An aspartate flanked by a second aspartate and a glycine marks the loop at the center of this site on the DUF6504 domain-containing protein. A leucine and a glutamate lie on either side, and a run of arginines sits nearby. The binder is an antibody Fv. All structures and binding effects here are predicted by computation, not measured at the bench.

Target sequence: MDTMHREEVATVWTTSSGAPERFIWHRRRFIVCARPIPWMSRVRWWKDNTDLVGTKNALMVERPMWQVQAKALDDGEMLIFDLAVGAGPQWSIRVVSD

Starting Fv: VH: QVQLQQSGPRLVRPSQTLSLTCAISGDSISNTSAKWSWIRQSPSRGLEWLGRTYYRSRWSNDYAVSVKSRITVNPDTSRNQFTLQLNSVTPEDTALYYCARFKYDYDSGLSAYWGQGTLVTVSS VL: QSALTQPASVSGSPGQSITISCTGTSSDPEIIQSVTWYQQHPDKAPKVLLYYADERASGVSSRFSGSKSGNTASLTISGLQAEDQADYHCSSFVENRLLVFGGGTKLTVL

Computed backbone of the complex, before any changes:
Amino acid sequence: MDTMHREEVATVWTTSSGAPERFIWHRRRFIVCARPIPWMSRVRWWKDNTDLVGTKNALMVERPMWQVQAKALDDGEMLIFDLAVGAGPQWSIRVVSD
Amino acid sequence: QVQLQQSGPRLVRPSQTLSLTCAISGDSISNTSAKWSWIRQSPSRGLEWLGRTYYRSRWSNDYAVSVKSRITVNPDTSRNQFTLQLNSVTPEDTALYYCARFKYDYDSGLSAYWGQGTLVTVSS
Amino acid sequence: QSALTQPASVSGSPGQSITISCTGTSSDPEIIQSVTWYQQHPDKAPKVLLYYADERASGVSSRFSGSKSGNTASLTISGLQAEDQADYHCSSFVENRLLVFGGGTKLTVL
């Protein structure tokens, strides 16, 4: 995980099973056009721990992820993205390859 | 300010190759937000998209099915331009040819910038 | 035949509203989601009016609006003006990354 950069976010719509099916990123609309691939990312969580005594520990957190192939609706371009499942409709997003 | 300047012959004989050039100023052909297209227009066919070239980690092309066997769209990064080659032309290829940049900007959305157009006649 | 069908012509009087349709020839509702509308005056290149069926391009008057229902996208021009007399085209992406245009609609302002 790279904590030096702000994570980009997408607004994601999911199927009833929780898989991403459409999203908006940078105001562009995308549709998922192949079966998304689930995986788990391991990330280091450095932020404040819940301990009031101020104990600070690095935590390894598993983060549910999806790799998707998606089509931009404005120009038909196909891109591959990693999406990190969020607590609400805003998920972290990264372009995997160009 | 982006400008697209077209050049190329206006008369081409049947069976020959139609070659047109689109020179770009005010932007780079390697701009990853842009797609560089050729579109033609005729009374019988209306507007017809022919194909495009664009750069992500590598150059990609997409071509219309109707011309896929005859078309090549090539970027030229050293001259900041792109070309259309259409092989084996017939009189049905007579049309007004445009190059265009299609680009999606975060703040302003989709835009298209067009060249001035080149009327190409295919005739013996 | 084109994957997108438009009427050949429409007409209206100044101040009225008119609507131009763009209908997909398939039952795929996603074709309409990527509709782009263009205005083309004589001897000029087309210019983008709307994209995503209903989003206005930068600098386009709010008199132009879009909608979609089923497999049909519609361009509505309210408060019709003489300078709106032009050809109007729709386009969409079909099969992967292929762009197609409708046949075009000539708007006459009476």

Numbering is sequential along each chain, not by an antibody scheme. Binder residues are marked heavy or light, and all others belong to the target. Each mutant is built on and compared with the current lead, initially the starting Fv.

## Mutant 1: heavy R56Y

As long as heavy R56Y is included, the binder is predicted to fall far short of the current lead. The CDR-H2 arginine forms a salt bridge with target E77 and rests against D98, despite the like charge of nearby R28. With tyrosine, no reliable complex emerges, plausibly because a neutral ring cannot replace that charge pairing.

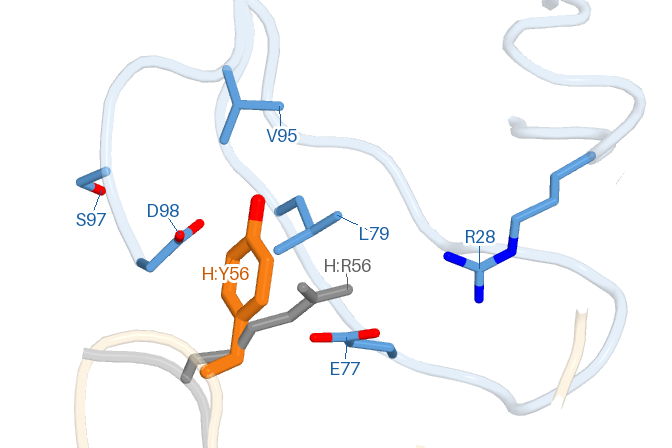
Heavy R56Y is overlaid on the earlier pose near target R28, E77 and D98, with the old side chain gray, the new one orange and target residues blue. These views use one predicted model apiece and draw its polar contacts as dashes; the description keeps to bonds found in a majority of the models.

## Mutant 2: light F93K

In this model, light F93K appears to leave the binder much worse at binding the target. The CDR-L3 phenylalanine lies across D74, D75 and G76, while the lysine mutant cannot be placed with confidence. Although the loop is acidic, a broad ring seems to suit this spot better than a flexible positive side chain.

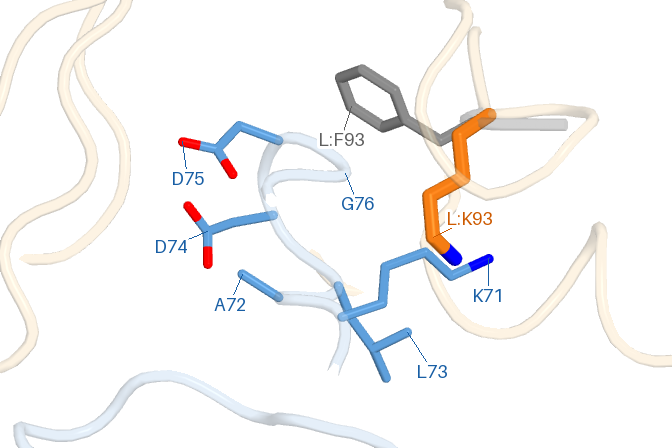
Light F93K is overlaid on the earlier pose beside target K71 through G76.

## Mutant 3: light E55Q

With light E55Q, the binder likely ranks alongside the current lead, which stays in place. The CDR-L2 glutamate pairs with target R29, whereas glutamine only grazes it. Light K68, in the framework, also ceases to sit near R29. Either the salt bridge is worth little or reduced repulsion offsets its loss.

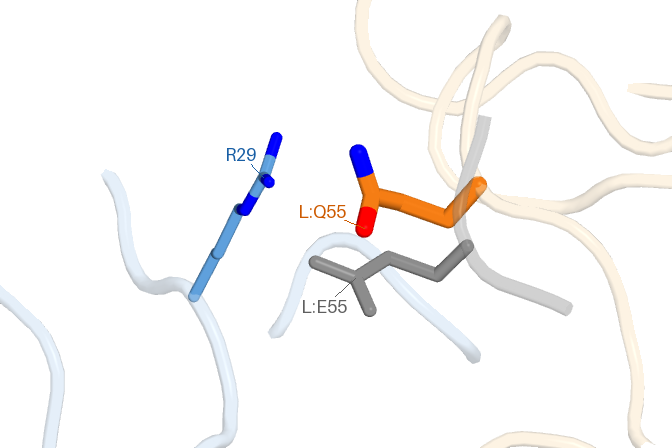
Light E55Q is shown with target R29.

## Mutant 4: light E55K

The predicted effect of light E55K on binding is null, and the change is not kept. The salt bridge gives way to a positive charge near R29, and heavy Y54 loses contact with E77. Tolerance of this reversal suggests that the bridge contributes little.

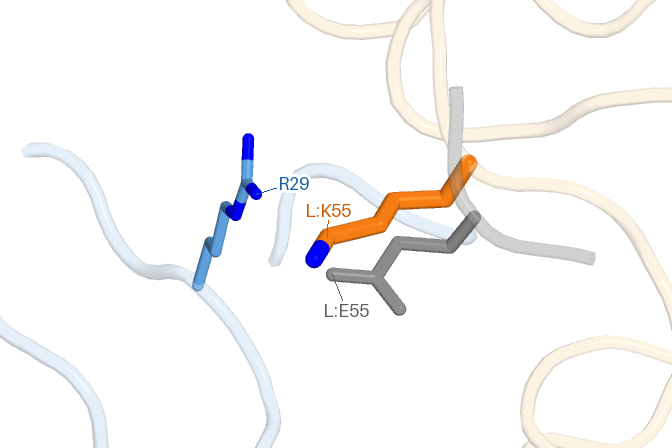
Light E55K is shown with target R29.

## Mutant 5: heavy Y104R/light Y52F

Heavy Y104R/light Y52F is computed to be a large regression from the current lead. Heavy Y104, in CDR-H3, hydrogen bonds to the R27 backbone and touches R28 and D74. Light Y52, in CDR-L2, lies against R29, L73 and D74, with hydrogen bonds to D74 and the R29 backbone.

The mutant yields no trustworthy pose. Adding an arginine beside the target's arginines could be responsible, as could removing the light-chain hydroxyl.

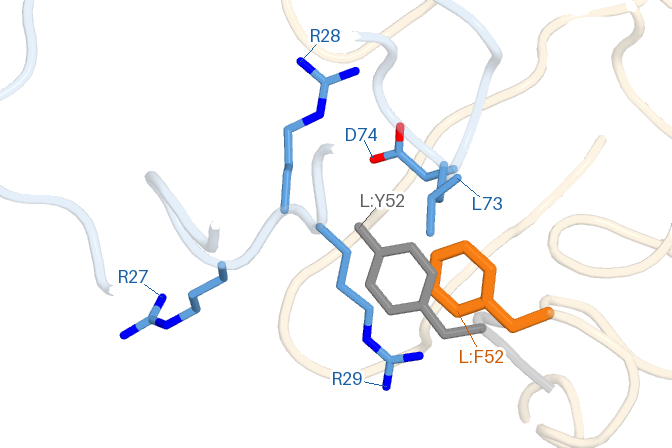
Light Y52F is shown among target R27, R28, R29, L73 and D74.

## Mutant 6: heavy S57T/light R97Y

As long as heavy S57T/light R97Y is included, the binder is expected to track the current lead closely. Heavy S57, in CDR-H2, only brushes D98, and threonine makes no lasting contact. In CDR-L3, light R97 leans on G76 and M78, while tyrosine skims D75 and G76. Elsewhere, heavy D107 gains a backbone hydrogen bond to R27 and heavy Y54 leaves E77. These shifts may cancel, and neither change is kept.

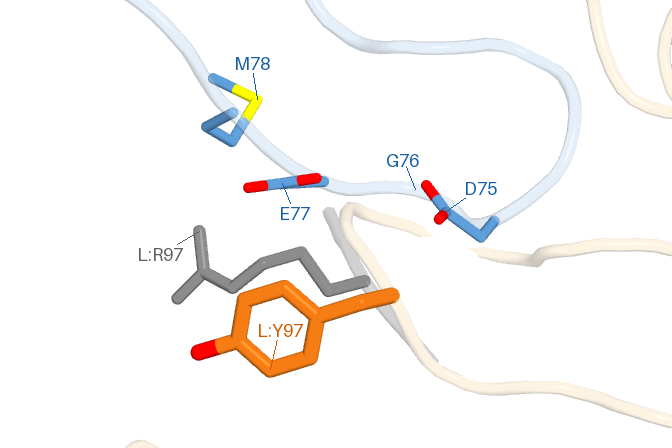
Light R97Y is shown beside target D75 through M78.

## Mutant 7: heavy S60N/light E95G

In this model, heavy S60N/light E95G appears to improve binding, and the mutant becomes the current lead. Heavy position 60, in CDR-H2, has no stable contact before or after. Light E95, in CDR-L3, has none either, but glycine there hydrogen bonds through its backbone to K71. Its flexibility may let the loop approach the target, although neither change is tested alone.

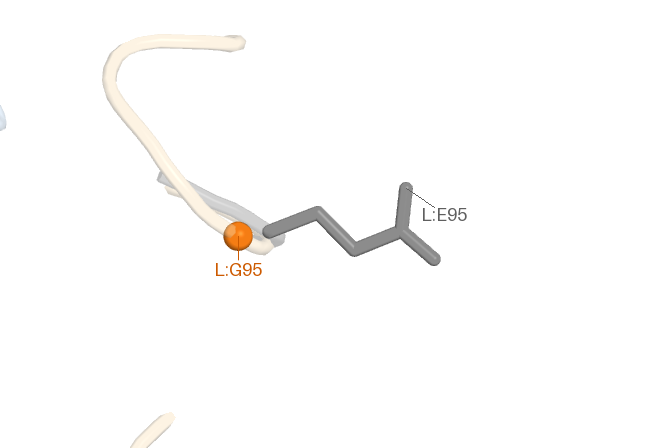
Light E95G is shown with no target residue close enough to draw.

## Mutant 8: light S34Y

With light S34Y, the binder likely ranks below the current lead in predicted affinity. The CDR-L1 serine sits against L73, and tyrosine reaches K71 as well. However, light E30 loses I31 and light F93 loses D74, while light K68 moves clear of R29. The larger ring may push its neighbors off the target. Serine stays.

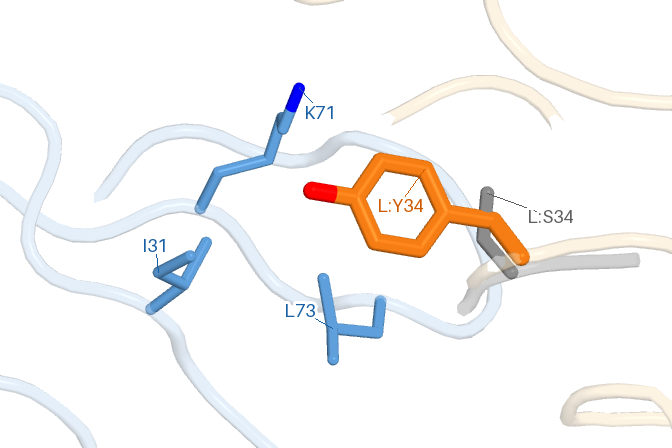
Light S34Y is shown with target I31, K71 and L73.

## Mutant 9: heavy R56Q/light F93Y

The computed effect of heavy R56Q/light F93Y on binding is strongly unfavorable. Glutamine gives up the E77 salt bridge and finds no steady partner. Tyrosine still covers D74 through G76 and gains a backbone hydrogen bond to K71, as light G95 loses its own. Given mutant 1, the missing arginine is the likelier cause, but the tyrosine cannot be cleared.

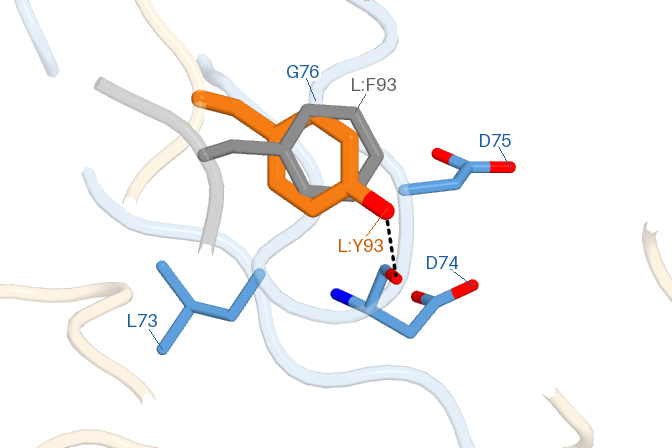
Light F93Y is shown against target L73 through G76.

## Mutant 10: heavy Y104N/light Y52F

Heavy Y104N/light Y52F is a predicted regression from the current lead. Asparagine hydrogen bonds to D74 but no longer reaches R27 or R28, and heavy Y106 also loses R27. Phenylalanine preserves the ring contacts of light Y52 without its hydrogen bonds. Either change could account for the drop.

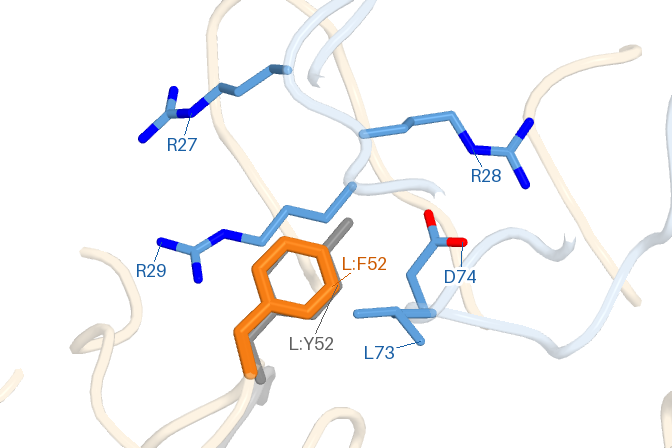
Light Y52F is shown with target R27 through R29, L73 and D74.

## Mutant 11: light E55R

As long as light E55R is included, the binder is expected to underperform the current lead. A like charge replaces the salt bridge to R29. Light F93 slips off D74 while gaining a backbone hydrogen bond to K71, and light Q33 meets L73. Lysine is tolerated here in the starting Fv, so charge alone is an incomplete explanation. Arginine's bulk or the different background may matter.

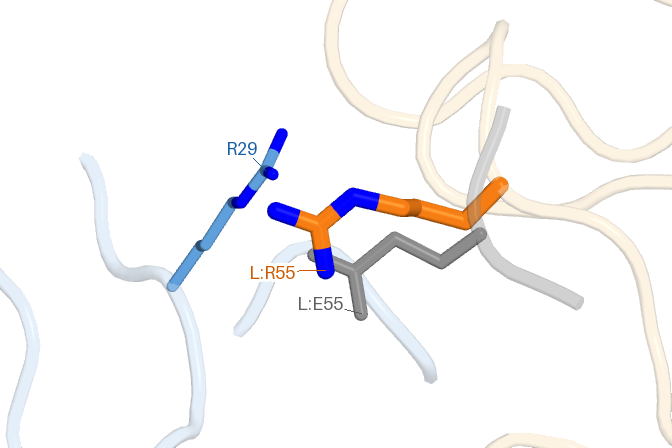
Light E55R is shown with target R29.

## Mutant 12: light Q33E

In this model, light Q33E appears to make the Fv a better binder, and it is carried into the current lead. This CDR-L1 residue makes only glancing contact, with L73 as glutamine and with R22 and L73 as glutamate. Next door, light S34 gains a hydrogen bond to the L73 backbone. The benefit may come from a better seated loop, perhaps helped by attraction to R22.

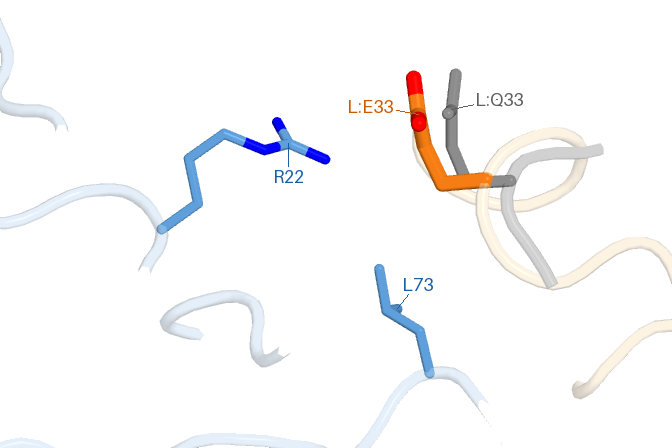
Light Q33E is shown with target R22 and L73.

## Mutant 13: heavy Y104H/light E55Q

With heavy Y104H/light E55Q, the binder likely ranks level with the current lead, and the pair is not kept. Histidine stays against R28 and D74, trading the contact with R27 for a hydrogen bond to D74. Glutamine again drops the R29 salt bridge, and light Y52 loses its hydrogen bond to D74. Compared with mutants 5 and 10, this hints that a ring at heavy 104, tyrosine at light 52, or both are useful.

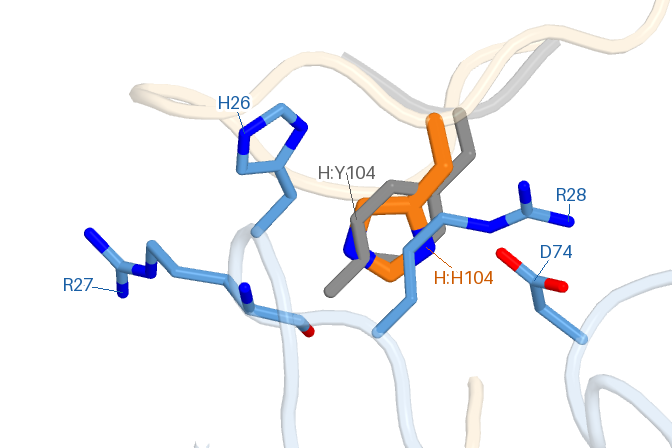
Heavy Y104H is shown with target H26, R27, R28 and D74.

## Mutant 14: light E30D/G95S

The modelled effect of light E30D/G95S on binding is neutral, so the current lead stands. Aspartate in CDR-L1 touches I31 as glutamate does. Serine loses the glycine's backbone hydrogen bond to K71, which casts doubt on that bond as the explanation for mutant 7.

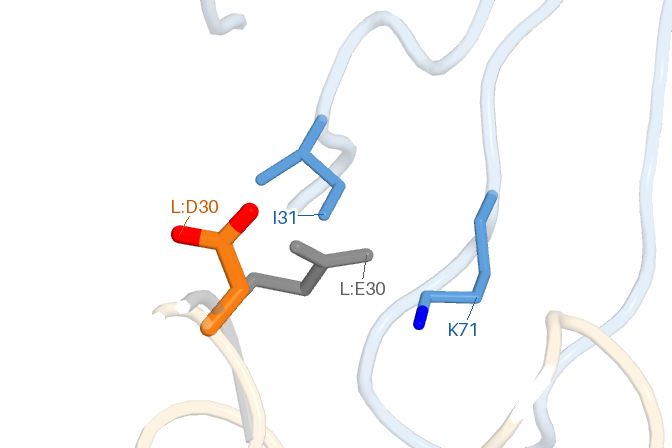
Light E30D is shown with target I31 and K71.

## Mutant 15: light E30G/D54E

Light E30G/D54E is a predicted improvement on the current lead, and both changes are kept. Glycine nearly lets go of I31, and light position 54, in CDR-L2, loses its faint contact with R29.

The gains lie elsewhere: light P29 settles against C33, light N96 hydrogen bonds to the M78 backbone, and heavy R56 adds a salt bridge to D75. Heavy K35 gives up E77 but escapes the like charge of R28. Glycine may allow the interface to resettle, though credit cannot be assigned to either change.

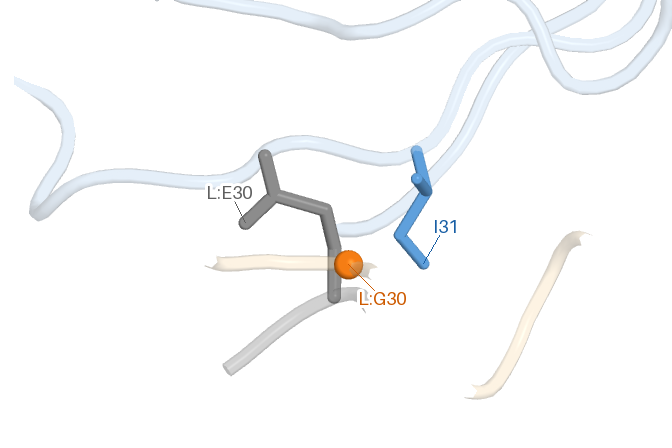
Light E30G is shown near target I31, with the old binder overlaid on the new pose.

## Mutant 16: light V94Y/R97Y

As long as light V94Y/R97Y is included, the binder is predicted to keep pace with the current lead, without replacing it. Either residue at light 94, in CDR-L3, scarcely reaches K71. Tyrosine at light 97 loses the arginine's contact with E77 but retains the backbone-to-backbone hydrogen bond with G76, which may be why the side chain matters little.

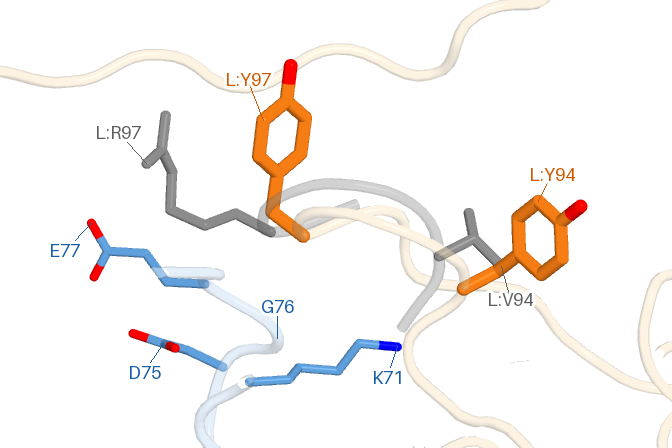
Light V94Y/R97Y is shown with target K71, D75, G76 and E77.

## The resulting design

Mutant 15 is the best overall, carrying heavy S60N and light E30G/Q33E/D54E/E95G. It is predicted to bind far better than the starting Fv, with moderate confidence in the modelled interface.

Final Fv: VH: QVQLQQSGPRLVRPSQTLSLTCAISGDSISNTSAKWSWIRQSPSRGLEWLGRTYYRSRWNNDYAVSVKSRITVNPDTSRNQFTLQLNSVTPEDTALYYCARFKYDYDSGLSAYWGQGTLVTVSS VL: QSALTQPASVSGSPGQSITISCTGTSSDPGIIESVTWYQQHPDKAPKVLLYYAEERASGVSSRFSGSKSGNTASLTISGLQAEDQADYHCSSFVGNRLLVFGGGTKLTVL

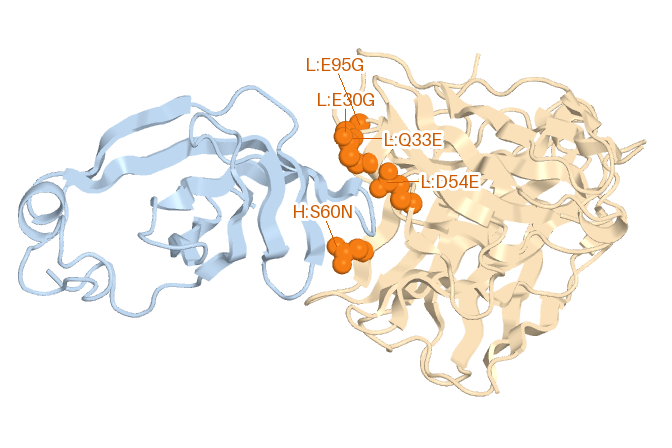
The whole final complex is shown with the target pale blue, the binder pale orange and side chains that differ from the start as orange spheres.

## What this target wants from a binder

The predictions favor positive side chains facing D75 and E77. Arginine at heavy 56 has the clearest support. Heavy K35 pairs with D75 and heavy R52 bonds to its backbone, though neither is varied. On the basic side of the site, heavy Y106 and heavy D107 meet R27, also untested, while the bridge from light E55 to R29 appears dispensable.

Around L73 through G76, the predictions favor rings: phenylalanine at light 93 and, on evidence from paired changes only, tyrosine at light 52 and tyrosine or histidine at heavy 104. Nearby they favor a small serine at light 34 and glutamate at light 33. Glycines at light 30 and 95 each accompany a predicted gain and new backbone contacts, always alongside another change.

The changes to avoid are removing the charge at heavy 56, putting lysine at light 93, crowding light 34 with a large ring, placing arginine at light 55, and replacing the heavy 104 ring while also removing the light 52 hydroxyl.